Student: The target is holo-[acyl-carrier-protein] synthase from Eggerthellaceae: MIIGIGTDILEHEQLAALDGKWDDAFFRRTFTPAEHAEALASTNPLHYFAGRFCVKESVIKAFNGWAETAQMKDIETLSDPTGEPRVYMRGALEGVLPDDTHVHVSISHDKHFSVAFVVGERP

The starting nanobody is: QVQLQESGGGLVQAGGSLRLSCAVSGSIFKILIPDWYRQAPGKQRELVASLGSFGSTEYADSVKGRFTITRDNAKNTVYLQMNSLKPEDTAVYYCHAYIFDEDVGGPLRAYWGQGTQVTVSS

Predicted starting complex, target first:
């Protein structure tokens, strides 16, 4: 049973004024240290951050109304050893969704845009 | 073209209350991470209160329980309710936010207000 769906798209140019300013409060307050480390290890940190921002927005849209105290950095997306993105609910989001909830994420991008898609489901 | 304008500052006796307002004007698409900062004479600017994307709040330890940040989306206005004011709260208070301006696809930029003086007398 699908309990939530969210998507978000971001043009990379929208973040251009902050490109290279990785210590800016926007990045520091939006992304976890682990997301920061993965972004800086990537070939294009701005595109990496854009994709993870889209995931955070997609999760907010998918589960609107239950995350009243959560912050964007409570939605953490990290790559597994095969490079596949995995979403983790941290901090104020821990235990907020029903225990049998599965959260699926897909990220795509091209030269100009990043897009994310999130589905929450239960048996 | 986007502007942040603070109001509601002034002189108040210790134990009193003030409500600061930050009106966001201009062509805006989305306001992210609205905050209040303050700067006392001879000190560095410090974060006082922050309102996150999910409506979460963060407060400096020195104001926790006394100050409340809120937002009115219909008016594009952010508020700081300041209760039980102390002389130590005397500072210039600044509104700050990250804003996607103009239209869909507009750039994300940081904006600061001009500041409003709050003076708490004993």
């Amino acid at each position: 049973m699908i309990i939530g769906i969210g998507t978000d798209i971001l043009e990379h140019e929208q973040l251009a004024a902050l490109d290279g300013k990785w210590d800016d409060a926007f990045f520091r307050r939006t992304f976890t240290p682990a997301e920061h480390a993965e972004a800086l290890a990537s070939t294009n940190p701005l595109h990496y951050f854009a994709g993870r921002f889209c995931v955070k927005e997609s999760v907010i849209k998918a589960f609107n109304g239950w995350a009243e105290t959560a912050q964007m950095k409570d939605i953490e997306t990290l790559s597994d050893p095969t490079g596949e993105p995995r979403v983790y609910m941290r901090g104020a989001l821990e235990g907020v969704l029903p225990d049998d909830t599965h959260v699926h994420v897909s990220i795509s991008h091209d030269k100009h845009f990043s897009v994310a898609f999130v589905v929450g489901e239960r048996p | 073209q986007v502007q942040l304008q603070e109001s509601g500052g002034g002189l108040v006796q210790a134990g009193g209350s003030l409500r600061l307002s930050c009106a966001v004007s201009g062509s805006i698409f989305k306001i992210l991470i609205p905050d209040w900062y303050r700067q006392a004479p001879g000190k560095q600017r410090e974060l006082v209160a922050s309102l996150g994307s999910f409506g979460s709040t963060e407060y400096a330890d020195s104001v926790k329980g006394r100050f409340t940040i809120t937002r009115d989306n219909a008016k594009n206005t952010v508020y700081l309710q300041m209760n039980s004011l102390k002389p130590e709260d005397t500072a210039v208070y600044y509104c700050h936010a990250y804003i996607f301006d103009e239209d869909v696809g507009g750039p994300l930029r940081a904006y600061w207000g001009q500041g409003t003086q709050v003076t708490v007398s004993s």

Where do they meet?

Tutor: On a largely helical surface, where the target's F26, F53 and I60 offer hydrophobic contact among the charged E13, D24, R29 and E57, beside a loop running from E68 to Q71. Numbering is sequential along each chain, with no antibody scheme. All structures and effects here are computed predictions about the interface, not measurements.

Student: The first candidate changes the nanobody with S56M, F100Y and G105Y. S56 hydrogen-bonds to the target's A70 backbone, F100 rests against L10 and Q14, and G105 grazes E11 and Q14. What happens?

Tutor: The predicted effect is strongly negative, and no reliable binding arrangement emerges. All three side chains grow, so crowding is plausible, but none can be singled out.

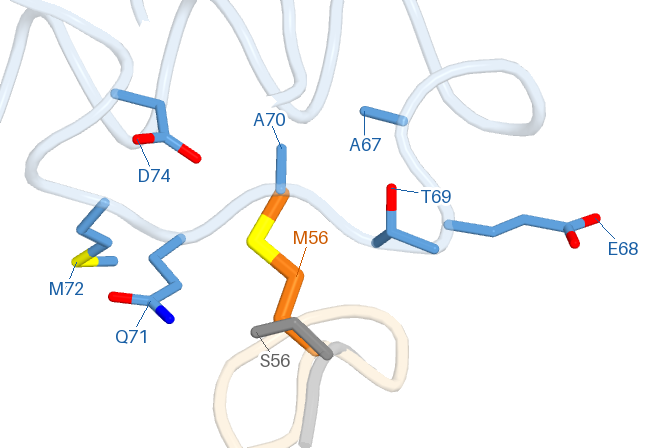
S56M, laid onto the earlier design's pose near target T69, A70 and Q71, with the old side chain gray, the new one orange and target residues blue. Dashes in these pictures mark polar contacts in a single prediction; the discussion ignores those that don't recur across predictions.

Student: What about I33K and S50A? I33 touches the target's F26, and S50 hydrogen-bonds to R29.

Tutor: Again the predicted effect is strongly negative, with the complex left uncertain. Putting charge beside an aromatic ring and removing a hydroxyl could each be costly.

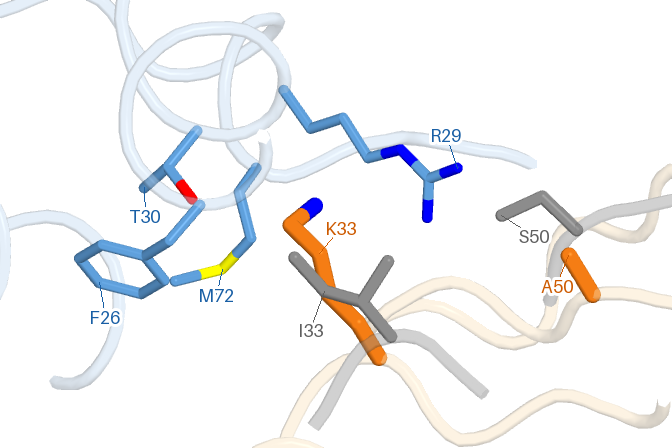
I33K and S50A with target F26 and R29.

Student: Take F54Y and P107K. F54 nestles among the target's I60, A70, I75 and neighbors, while P107 brushes Q14.

Tutor: The predicted effect is positive, and this becomes the working design. Y54 keeps I60 and hydrogen-bonds to E57, while K107 forms a salt bridge with E13. Either new pairing with an acid could explain the gain.

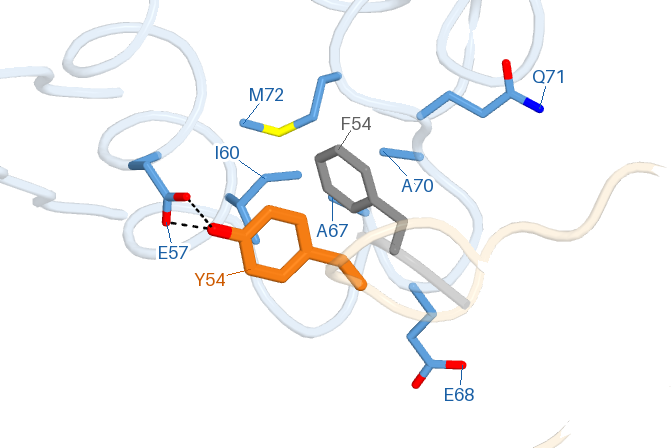
F54Y with target E57 and I60.

Student: Now Y54F with S56G? Y54 has that E57 bond, and S56 contacts the target's T69, Q71 and A70 backbone.

Tutor: This pair has a positive predicted effect and is kept. F54 lies against V59, I60, A70 and I75, and G56 makes a backbone hydrogen bond with E68. Glycine may let CDR2 settle against the target's loop, though it isn't tested alone.

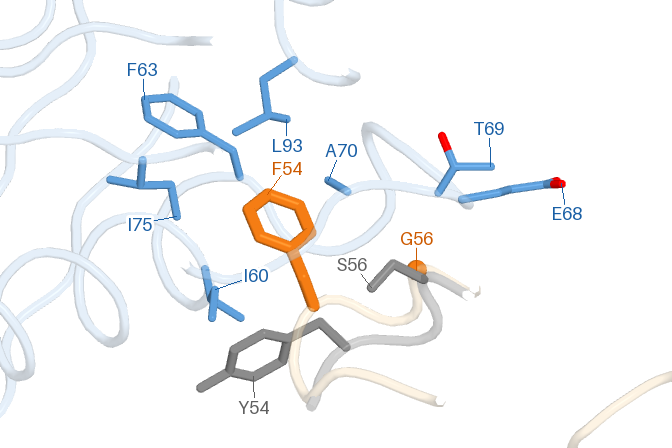
Y54F and S56G with target I60, E68, A70 and I75.

Student: Then F54Y, R109L and A110S? F54 sits in that hydrophobic patch, R109 skims the target's A17, and A110 has no lasting partner.

Tutor: The predicted effect is positive, so all three carry forward. Y54 regains the E57 bond, while L109 and S110 add no real contact. Tyrosine may be the better partner for G56, but the other changes could act indirectly.

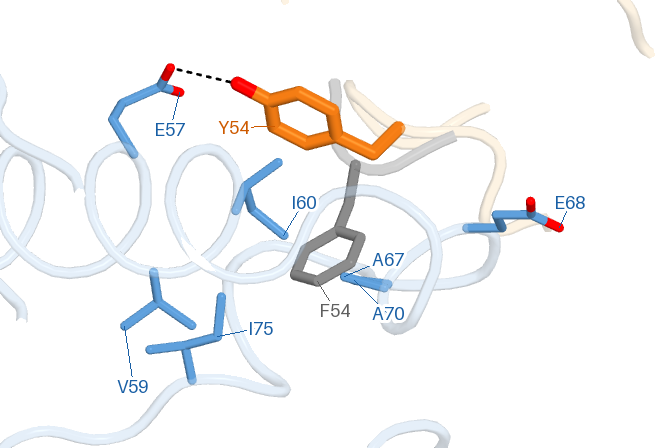
F54Y with target E57, V59 and I60.

Student: Consider Y54F, Y98N and G106L. Y54 bonds to the target's E57; Y98 hydrogen-bonds to D24 and the F26 backbone and leans on A25 and F26; G106's backbone bonds to Q14.

Tutor: Here the predicted effect is strongly negative. F54 loses E57, and L106 keeps the Q14 bond. N98 retains both hydrogen bonds but covers less surface, suggesting that the tyrosine ring matters.

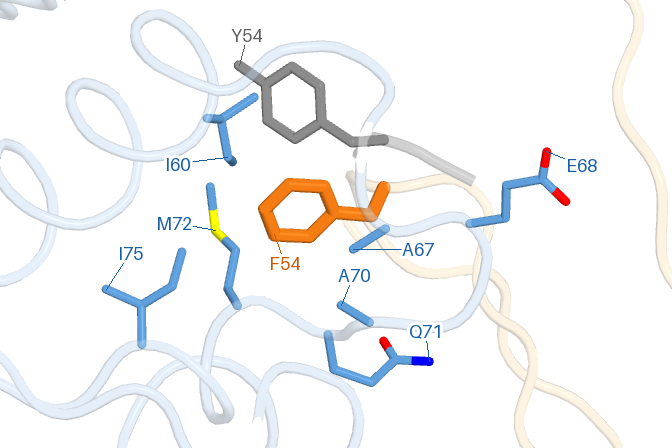
Y54F with target I60, A70, Q71 and I75.

Student: And Y54F and G106L with G52Q? G52 only just reaches the target's Q71.

Tutor: The predicted effect is about neutral, so the working design stands. Q52 meets Q71, F54 sits among hydrophobic residues, and L106 touches Q14. Since the previous candidate shares two of these changes, Y98N looks responsible for its drop, unless Q52 compensates here.

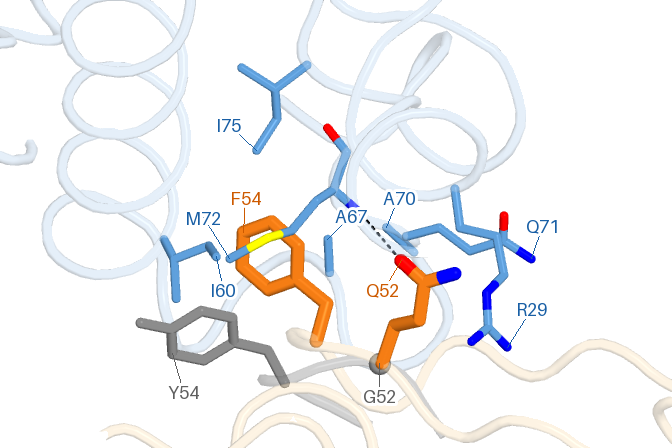
Y54F and G52Q with target I60, A70 and Q71.

Student: How about K30R and D35E? K30 makes a salt bridge with the target's E57, and D35 with R29.

Tutor: Together they have a positive predicted effect and join the working design. Both bridges persist, and E35 and I33 now also lie against R29. Longer side chains with the same charges may reach their partners more comfortably.

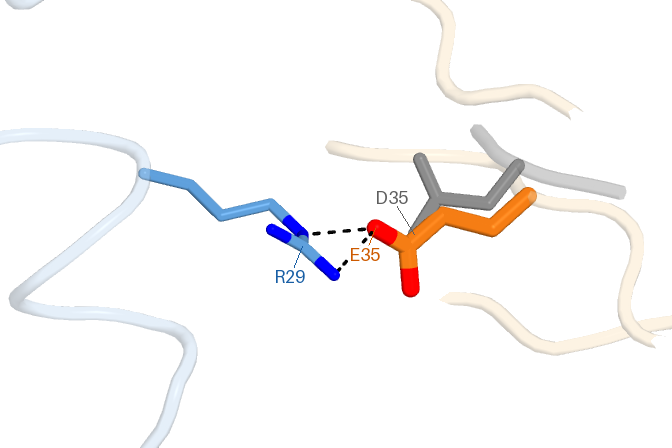
D35E with target R29.

Student: What of G56M and G106Q? Both glycines make backbone hydrogen bonds, to the target's A70 and Q14 respectively.

Tutor: The prediction gives a strongly negative effect and no trustworthy pose. Methionine at 56 has now accompanied that result twice, hinting at limited room, though Q106 may contribute.

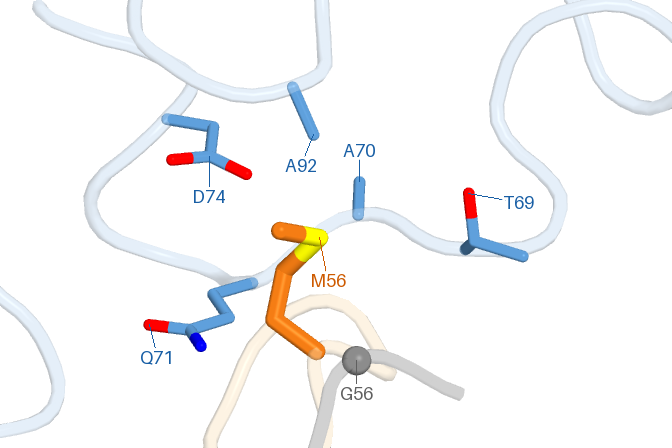
G56M, laid onto the earlier design's pose, with target T69, A70 and Q71.

Student: Suppose we take Y54F and Y98P. Y54 now bonds to the target's K56 backbone, E57 and A70, amid I60 and M72. Y98 holds D24 and F26.

Tutor: The predicted effect is negative, by a wide margin. Both positions keep some hydrophobic contact but lose their hydrogen bonds. Proline lacks a backbone NH and may also distort CDR3.

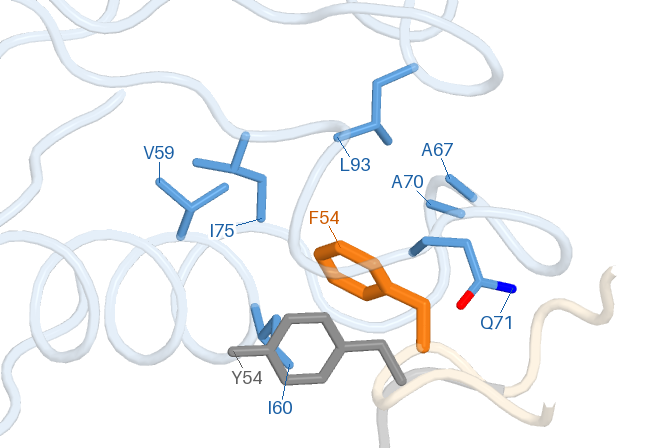
Y54F with target I60, A70 and I75.

Student: And E58S with K107D? E58 engages the target's Q71 and K73, and K107 pairs with E13.

Tutor: A strongly negative effect is predicted. S58 has no lasting partner, and D107 hardly reaches E13. Both salt bridges vanish, and aspartate probably repels E13.

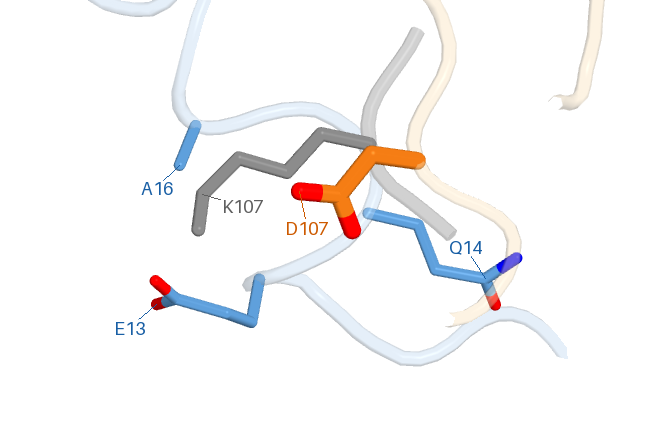
K107D with target E13 and Q14.

Student: What if Y54M accompanies Y98P, replacing the tyrosines that bond to the target's E57 and D24?

Tutor: The predicted effect is negative. M54 contacts I60, W66 and M72, and P98 contacts A25 and F26, but neither hydrogen-bonds. Hydrophobic contact alone seems a poor substitute.

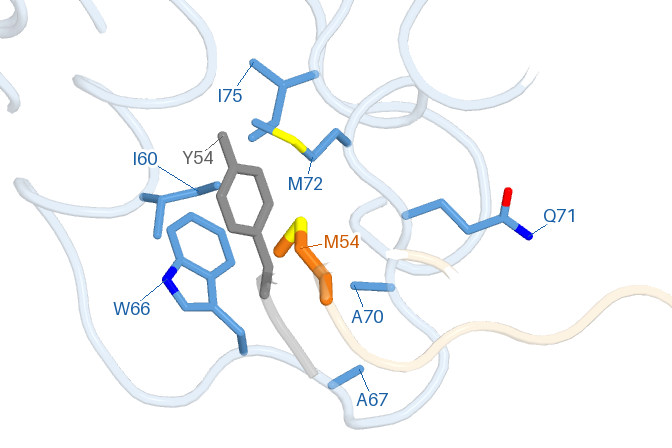
Y54M with target I60, W66 and M72.

Student: Next, I28D and E58D. I28 has no regular target contact, while E58 engages Q71 and K73.

Tutor: The predicted effect comes out positive, making this the working design. D28 has no partner, D58 only brushes Q71, and S50 regains its bond to R29. The contacts don't readily explain the gain, but the K73 bridge appears dispensable.

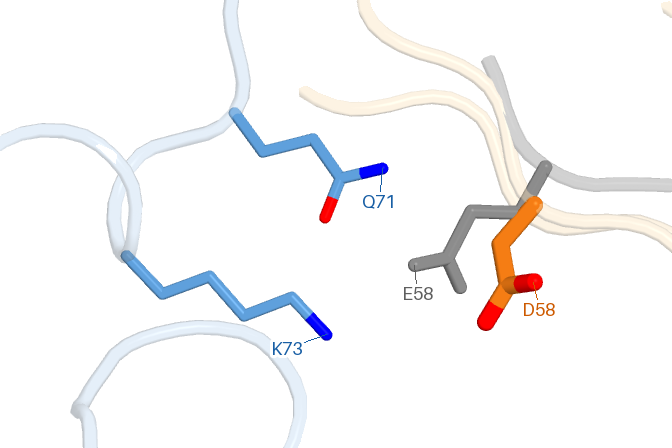
E58D with target Q71 and K73.

Student: How do Y98V and L109R fare? Y98 bonds to the target's D24 and F26, and L109 grazes A17.

Tutor: Their predicted effect is strongly negative. R109 meets A17, and V98 touches A25 and F26 without hydrogen bonds. The nanobody's R30 and L32 also lose partners, so losing the tyrosine may shift the whole fit.

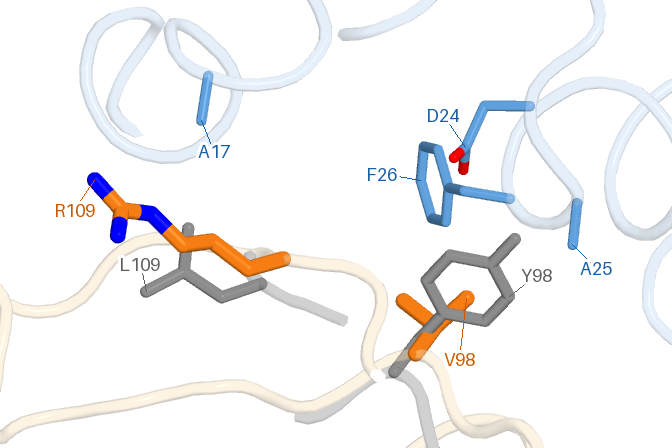
Y98V and L109R with target A17, D24, A25 and F26.

Student: Take L32V and G56R. L32 rests on the target's F53 and M72, and G56 bonds to the A70 backbone.

Tutor: For these, the predicted effect is heavily negative. V32 loses both partners, and R56 touches Q71 but loses the A70 bond. Valine is probably too short, and arginine may push the loops apart.

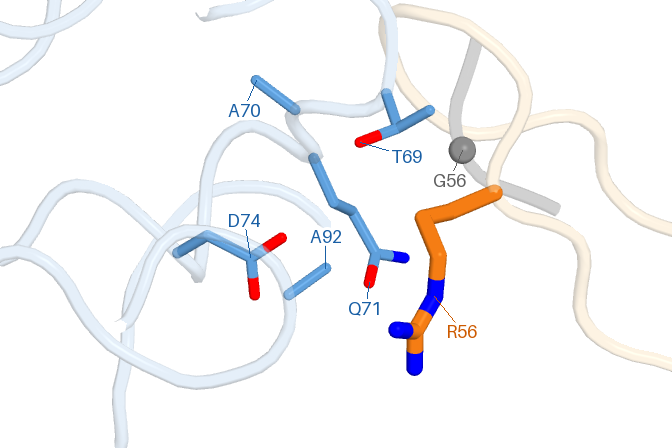
G56R with target A70 and Q71.

Student: What about D58T and Y98M? D58 skims the target's Q71, and Y98 holds D24 and F26.

Tutor: The predicted effect is strongly negative, with no dependable placement of the nanobody. Losing Y98 fits the earlier pattern, though threonine's share is unknown.

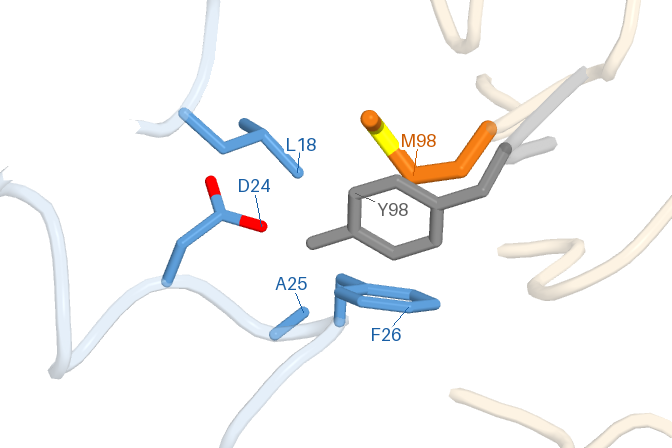
Y98M with target D24, A25 and F26.

Student: And L32M with G106N? L32 contacts the target's F53 and M72, and G106 bonds to Q14.

Tutor: These too have a strongly negative predicted effect. N106 keeps the Q14 bond, but M32 loses M72, and the nanobody's S50 and Y54 lose bonds to R29 and A70. Leucine's branched shape may fit better, though asparagine could share the blame.

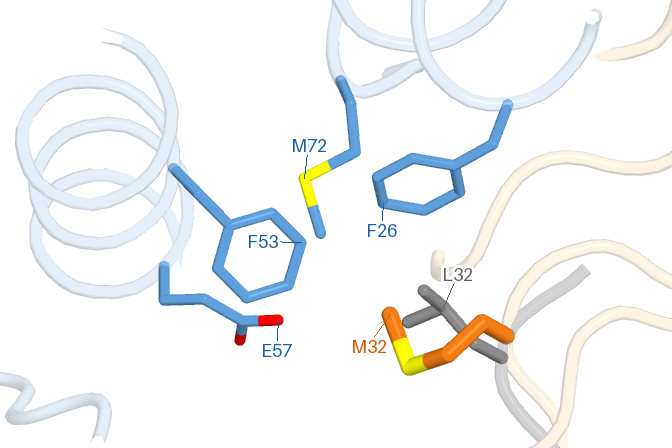
L32M with target F53 and M72.

Student: Which design comes out best overall?

Tutor: The one carrying I28D, K30R, D35E, F54Y, S56G, E58D, P107K, R109L and A110S. Its modelled interface is confident, and the predicted effect relative to the start is strongly positive. Its sequence is: QVQLQESGGGLVQAGGSLRLSCAVSGSDFRILIPEWYRQAPGKQRELVASLGSYGGTDYADSVKGRFTITRDNAKNTVYLQMNSLKPEDTAVYYCHAYIFDEDVGGKLLSYWGQGTQVTVSS

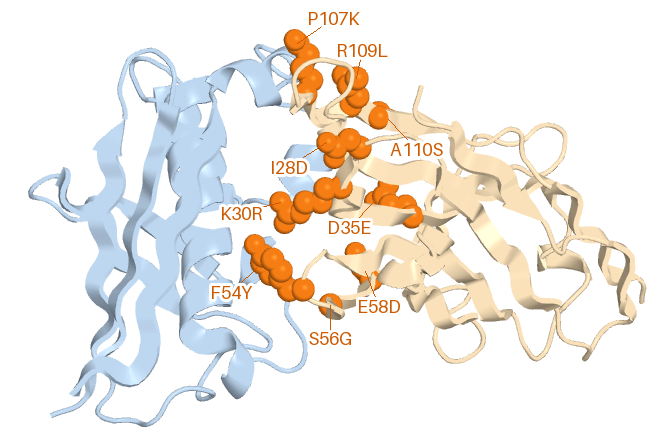
The final complex, with the target pale blue, the binder pale orange and side chains that differ from the start as orange spheres.

Student: So what does this target want from a binder?

Tutor: The predictions favor complementary charges around hydrophobic contacts. The nanobody's R30 and K107 meet the target's E57 and E13, while E35, Y37 and S50 surround R29. L32, I33, F100 and L108 cover the target's F26, F53 and nearby nonpolar residues. Tyrosine at 98 combines ring contact with hydrogen bonds at D24 and F26. Tyrosine at 54 reaches both I60 and E57, though phenylalanine can serve. Glycine suits 56, beside the target's A70.

The predictions argue against replacing Y98 or L32, adding bulk at 56, or putting an acid at 107. Because changes always come in groups, these preferences remain inferences about each position.